# Nanobody substitutions at the surface of an anti-sigma-factor antagonist

The target is an anti-sigma-factor antagonist from Desulfonatronovibrionaceae.

Target sequence: MQGEENQLVLKIDQNIVSANAKEIKEKLKESIPQESGTLVVDLGQVDQVDSIGVGVLIATFNSLKKEGKGFKLVNVDDNLYNLFQVMRLNKHFEIEGKN

Starting nanobody, numbered sequentially rather than by an antibody scheme: EVQLLESGGGEVQPGGSLRLSCAASGFTFSLYIMSWYRQAPGKQREWVSTIFVGGVTDYAESVKGRFTISRDNAKNTLYLQMSSLRAEDTAVYYCAAYGLYPSRINPRGIDVKEYWGQGTLVTVKP

Structure prediction before any mutation:
């Protein structure tokens, strides 16, 4: 993804749960922009997240914040979007629902 | 059976400090999102602070810089270190635990296990 704001889009193709948390965490780390910019994580194929999965997303945000980089979730289904708002994750980074 | 037992409340002068503890049993503590809430007399219960799996924390604006949430997964204990206490911090403080699980019935559903303690009273003298 190219433009005035450097954005790198990663599409997650599986639920973010304890069984695959390590794999997803590694994919997120590999997708961090090398310079300033924003990691955009597409959750369009993600239906479920457990407590460990929430932790992976927050840990990724913290790592990016330490480097002055942005973090954004997009294509979040309604149920997951509402859960993230109850957990107040939208206070830390942008979360966009599905259109 | 799940138990959350708060302790550490008491009377304190303005500007003082207290440390609240919440001893947990009956669930896998390290896999739960933990929060503190409080309810002052005649008011609705309000969120104070959350600590997520992995250790990230969040705070209500009214307590930022004065309160610190932490957890010790080896002791199954949640803490709230309170400092620079004010009269408006007088409340019953509640420990809450949230477990998020994928629903086995609804492929887009998330089951939430939610547990609450009975609370510990903090009184900040006028």

All structures and binding outcomes here are computational estimates, and none has been measured.

## CDR1 and the target helix at Ser51

Modeling suggests that, with p.Ile33His in CDR1, the binder gains affinity for the target. Ile33 rests against target Met87 alone. Histidine keeps that contact, adds packing with target Ser51 and Val54, and hydrogen bonds to the Ser51 backbone. Its ring offers both a flat face and polar nitrogens, which probably suits a site where nonpolar side chains adjoin accessible backbone. This mutant becomes the parent sequence, the best design so far and the one on which the next substitution is made.

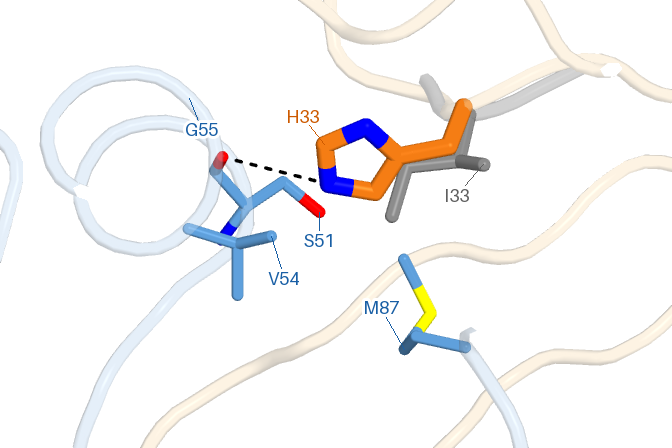
The p.Ile33His site with target Ser51, Val54 and Met87, showing the old side chain in gray, the new one in orange and target residues in blue. The close-ups each come from a single predicted structure, whose polar contacts are dashed; the text counts only contacts that most of the models share.

## CDR3 and the target loop around Gln48

The p.Ile110Thr mutant, altered in CDR3, looks like a better binder than the parent sequence in the predictions. Isoleucine lies against target Gln48, Leu80 and Leu83. Threonine keeps the Leu83 contact and hydrogen bonds to the backbone of target Asp47 and Val49, while its own backbone bonds to target Asn79. Loops often leave backbone groups free to pair, and satisfying them seems to outweigh the lost packing. Thr110 is carried forward.

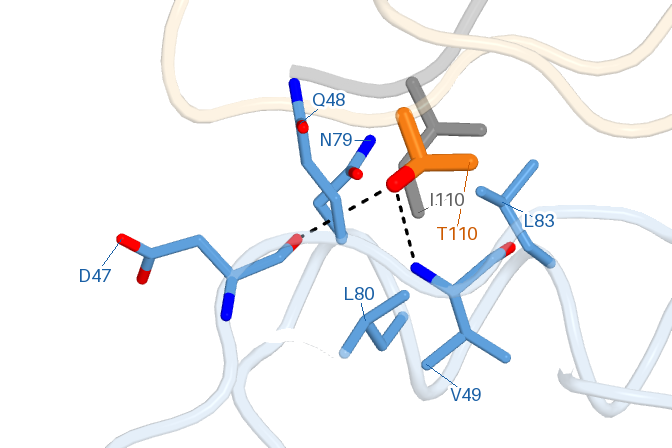
The p.Ile110Thr site with target Asp47, Gln48, Val49, Asn79, Leu80 and Leu83.

The bottom line on p.Arg108Gly is poorer predicted binding. Binder Arg108 lies along target Asp47 and forms a salt bridge with it, whereas glycine only grazes target Asp47 and Gln48. Charge and packing disappear together, and glycine may also loosen the loop, so this mutant alone cannot say which matters. Arg108 stays.

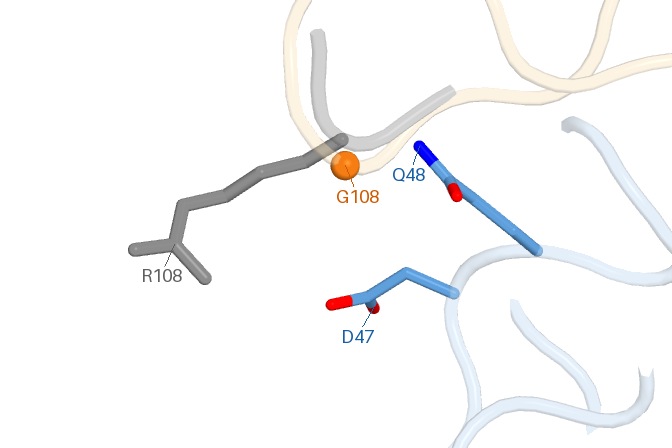
The p.Arg108Gly site with target Asp47 and Gln48.

Swap in p.Thr110Lys and the nanobody ends up a weaker binder in the model. Lysine still bonds to the target Asp47 backbone, lies against Gln48 and Val49, and reaches Asp77 for a salt bridge. However, it gives up the bonds to target Val49 and Asn79 and the contact with Leu83. Neighboring contacts shift both ways: binder Tyr37 gains a bond to the target Val86 backbone, for example, while binder Gly109 loses its bond to target Gln48. The new salt bridge apparently does not repay the disturbance, and threonine is kept.

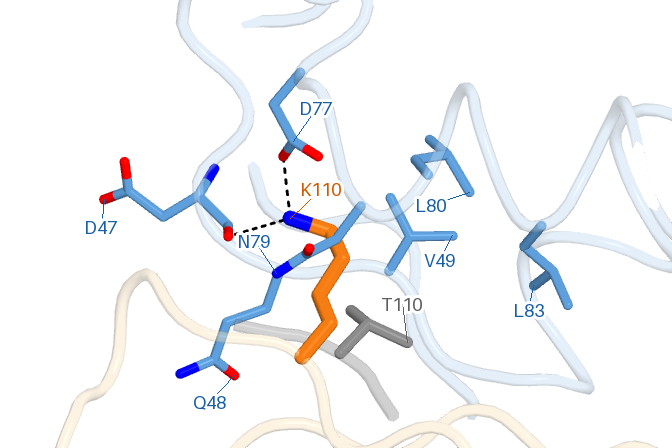
The p.Thr110Lys site with target Asp47, Gln48, Val49, Asp77 and Leu83.

The p.Thr110Ala mutant is predicted to associate with the target less readily than the parent sequence. Alanine makes none of threonine's hydrogen bonds and only brushes target Val49 and Leu83, although binder Tyr98 picks up a contact with target Met87. Small size alone appears insufficient here, and the parent sequence is unchanged.

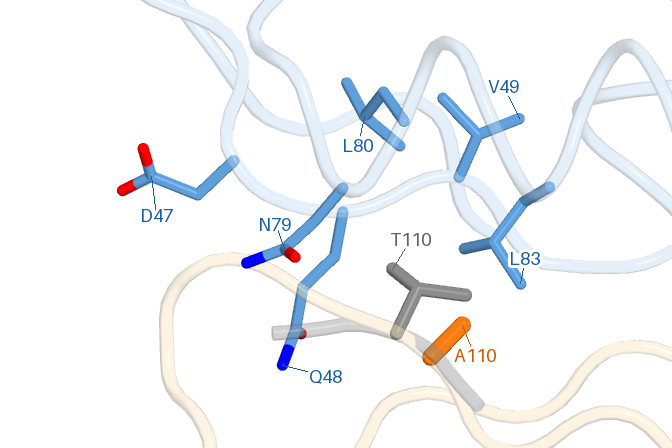
The p.Thr110Ala site with target Asp47, Val49, Asn79 and Leu83.

Modeling suggests that p.Thr110Leu costs the binder a great deal of affinity. Leucine touches target Gln48 and Leu83, but the hydrogen bonds at this position are gone, and binder Val112 loses its own contact with Leu83. A purely nonpolar side chain probably leaves the target's loop backbone unsatisfied, though the contacts do not explain why the penalty is so much larger than for alanine. Thr110 remains.

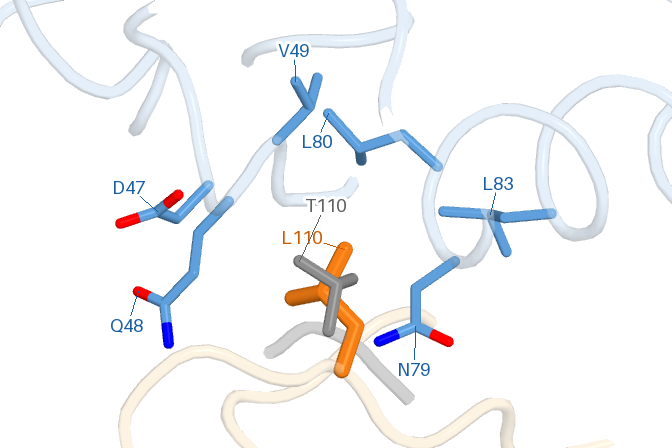
The p.Thr110Leu site with target Asp47, Gln48, Val49 and Leu83.

## Contacts across the three CDRs

In CDR1, the p.Leu31Lys mutant looks like a far worse binder than the parent sequence, as computed. Both residues bond to target Ser51 through their backbone, but only leucine packs against target Ile52. The likely cost is the loss of nonpolar cover for that isoleucine, which a flexible, charged side chain supplies poorly. Lysine is not adopted.

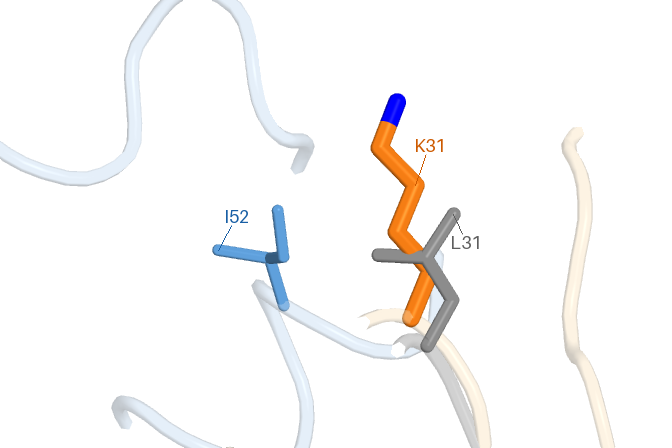
The p.Leu31Lys site with target Ile52.

For p.Arg108Lys in CDR3, the bottom line is that predicted binding is about the same. Lysine still lies against target Asp47, although the salt bridge is no longer modeled. Set beside the glycine result, this suggests that a long side chain, perhaps helped by its positive charge, matters more than the particular salt bridge. The parent sequence keeps arginine.

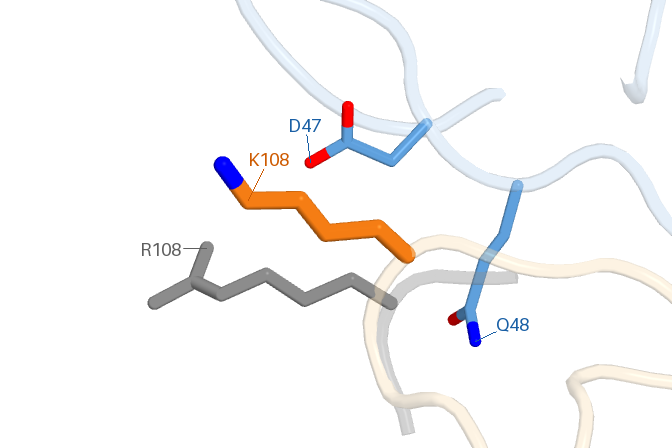
The p.Arg108Lys site with target Asp47 and Gln48.

Put p.Asp58His into CDR2 and the nanobody is expected to be a much weaker binder. Asp58 both touches target His92 and hydrogen bonds to it. The mutant cannot be placed reliably on the target, so its contacts are unknown. One plausible reading is that a compact carboxylate complements the target histidine, whereas a second, bulkier imidazole does not. Asp58 is retained.

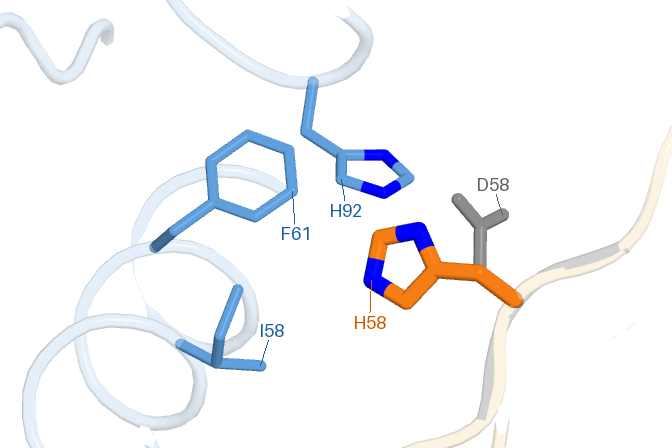
The p.Asp58His mutant laid onto the pose of the parent sequence, with target Ile58, Phe61 and His92.

Back in CDR3, the p.Thr110Phe mutant is computed to associate less readily than the parent sequence. The ring spreads over target Gln48, Val49, Asn79, Leu80 and Leu83, but makes none of threonine's hydrogen bonds. Elsewhere, binder Val56 and Tyr98 gain packing, while binder Leu100 and Val112 lose contact with target Met87 and Leu83, respectively. Touching more of the target does not seem to replace well-placed polar bonds, and Thr110 stays.

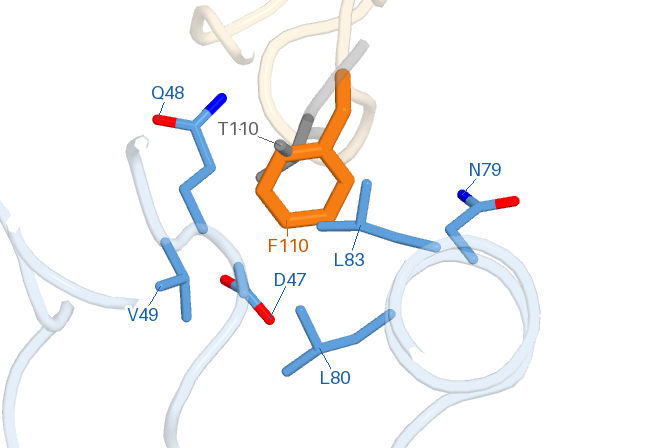
The p.Thr110Phe site with target Gln48, Val49, Asn79, Leu80 and Leu83.

## CDR1 and CDR2 along the helix from Ser51 to Asn62

Modeling suggests that, with p.Leu31Tyr, the binder gains a great deal of affinity. Tyrosine preserves the backbone bond to target Ser51 and the contact with Ile52, and it adds packing against Ser51 and a hydrogen bond to target Asp50. In CDR3, Pro102 now meets target Asp50 and the Asn106 backbone bonds to target Gln48, while binder Val53 and Val112 lose some packing. A broad ring with a polar tip probably fits this mixed surface at the start of the helix. Tyr31 joins the parent sequence.

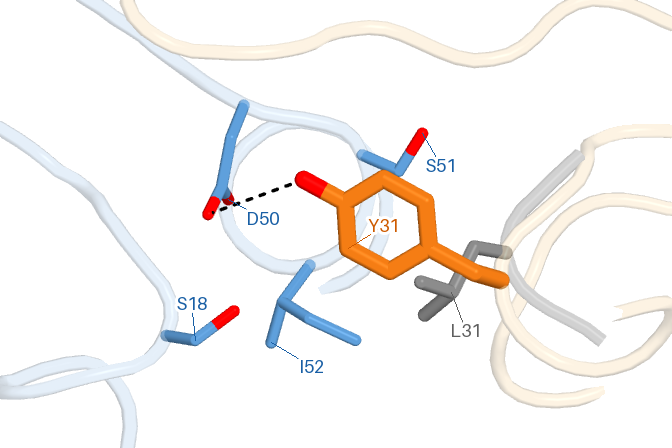
The p.Leu31Tyr site with target Asp50, Ser51 and Ile52.

The p.Tyr31Arg mutant looks, in the model, like a far worse binder than this new parent sequence. Arginine keeps the backbone bond to target Ser51 and finds a hydrogen bond to target Ser18, but it loses the Asp50 bond and the packing with Ser51 and Ile52. Binder His33 also loses its bond to the Ser51 backbone. As with lysine, a long charged chain seems a poor substitute for nonpolar surface, even with an aspartate nearby. Tyrosine is kept.

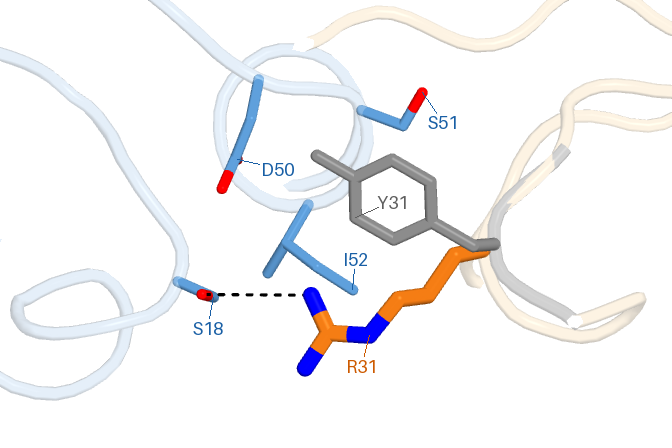
The p.Tyr31Arg site with target Ser18, Asp50, Ser51 and Ile52.

The bottom line on p.Val56Asp in CDR2 is essentially unchanged predicted binding. Valine sits against target Ile58, Ala59 and Asn62. Aspartate keeps the Ile58 and Ala59 contacts and hydrogen bonds to Asn62 instead of packing there. The new bond may just offset the cost of bringing a charge to the interface. Val56 remains in the parent sequence.

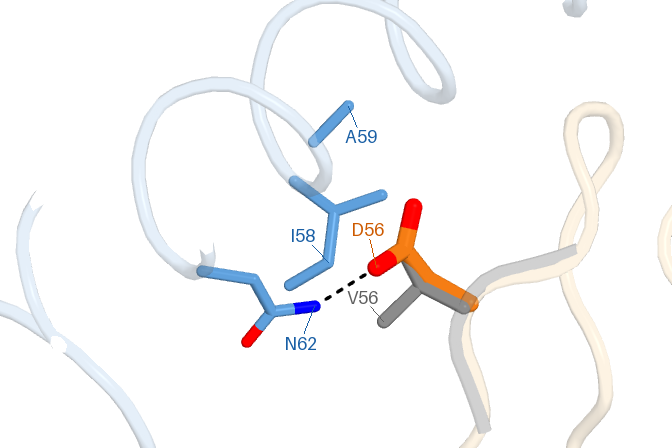
The p.Val56Asp site with target Ile58, Ala59 and Asn62.

Swap in p.Tyr31Thr and the predicted result is a much weaker binder. Of tyrosine's contacts, only the backbone bond to target Ser51 survives. Binder Pro102 and Asn106 also let go of target Asp50 and Gln48, respectively, although binder Val112 regains target Leu83. Threonine has a hydroxyl too, but it is presumably too short to do the work of the ring. Tyr31 stays.

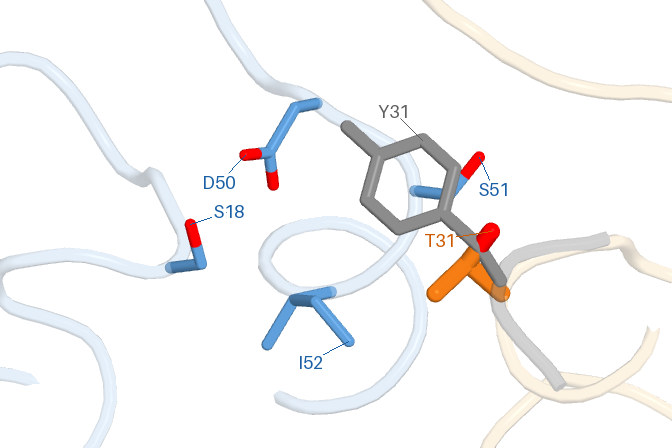
The p.Tyr31Thr site with target Asp50, Ser51 and Ile52.

## CDR3 and CDR1 from target Gln48 to Ile52

The p.Gly109Arg mutant, altered in CDR3, is predicted to associate more readily than the parent sequence. Glycine offers only a backbone bond to target Gln48, which arginine keeps while laying its side chain against target Asn79. The binder's Thr110 backbone regains its bond to Asn79 and its Val112 meets target Leu83 again, while its Asn106 loses the bond to Gln48. No new salt bridge appears, so the benefit probably comes from packing and the seating of the loop. Arg109 is carried forward.

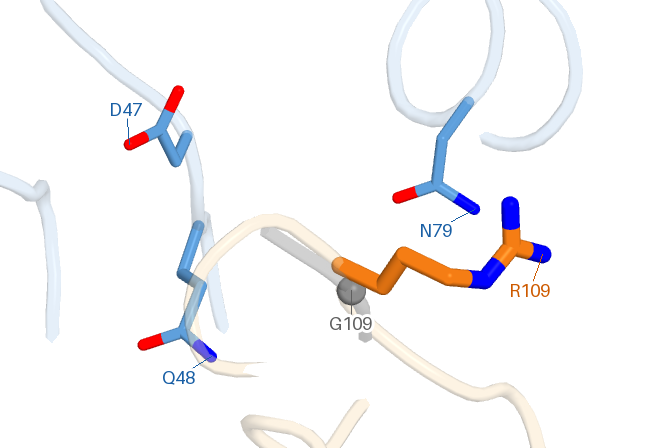
The p.Gly109Arg site with target Asp47, Gln48 and Asn79.

With Arg109 in place, modeling suggests that p.Tyr31Thr again causes a large loss of affinity. Threonine keeps the backbone bond to target Ser51 but loses the packing with Ser51 and Ile52. In this parent sequence Tyr31 shows no hydrogen bond to target Asp50, so the repeated penalty points to packing as the ring's main contribution. The substitution is not kept.

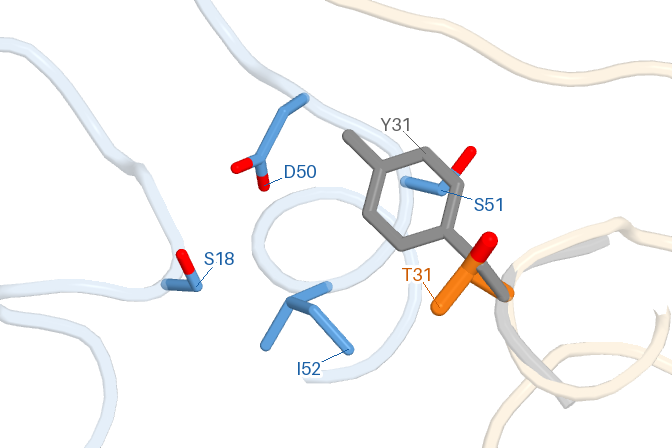
The p.Tyr31Thr site in the Arg109 background, with target Asp50, Ser51 and Ile52.

## The interface as a whole

The best design is p.Leu31Tyr + p.Ile33His + p.Gly109Arg + p.Ile110Thr. It is predicted to bind far better than the starting nanobody, and its interface is modeled with confidence.

Final sequence: EVQLLESGGGEVQPGGSLRLSCAASGFTFSYYHMSWYRQAPGKQREWVSTIFVGGVTDYAESVKGRFTISRDNAKNTLYLQMSSLRAEDTAVYYCAAYGLYPSRINPRRTDVKEYWGQGTLVTVKP

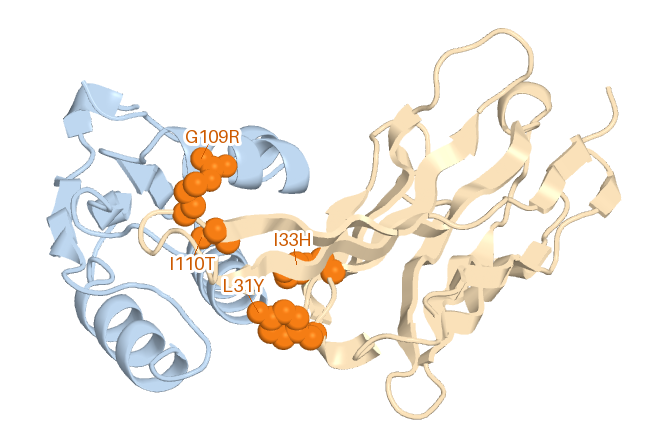
The whole final complex, with the target in pale blue, the binder in pale orange and the side chains that differ from the start as orange spheres.

At the start of the target's Ser51 helix, the predictions favor rings in CDR1: tyrosine at binder position 31 to cover target Ser51 and Ile52, and histidine at 33 to bond to the Ser51 backbone while touching target Val54 and Met87. Binder Phe52, Tyr98 and Leu100 also gather around Met87, and framework Trp47 meets target Arg88, although no mutant tests these positions. In CDR2, aspartate is favored over histidine at 58, opposite target His92, while 56 accepts valine or aspartate.

In CDR3, the predictions favor a long, positively charged residue at 108 beside target Asp47, arginine over glycine at 109 against target Asn79, and threonine at 110, which combines bonding to the target's loop backbone with contact to Leu83. They disfavor lysine, arginine or threonine at 31, glycine at 108, and lysine or purely nonpolar side chains at 110, even when these add a salt bridge or touch more of the target.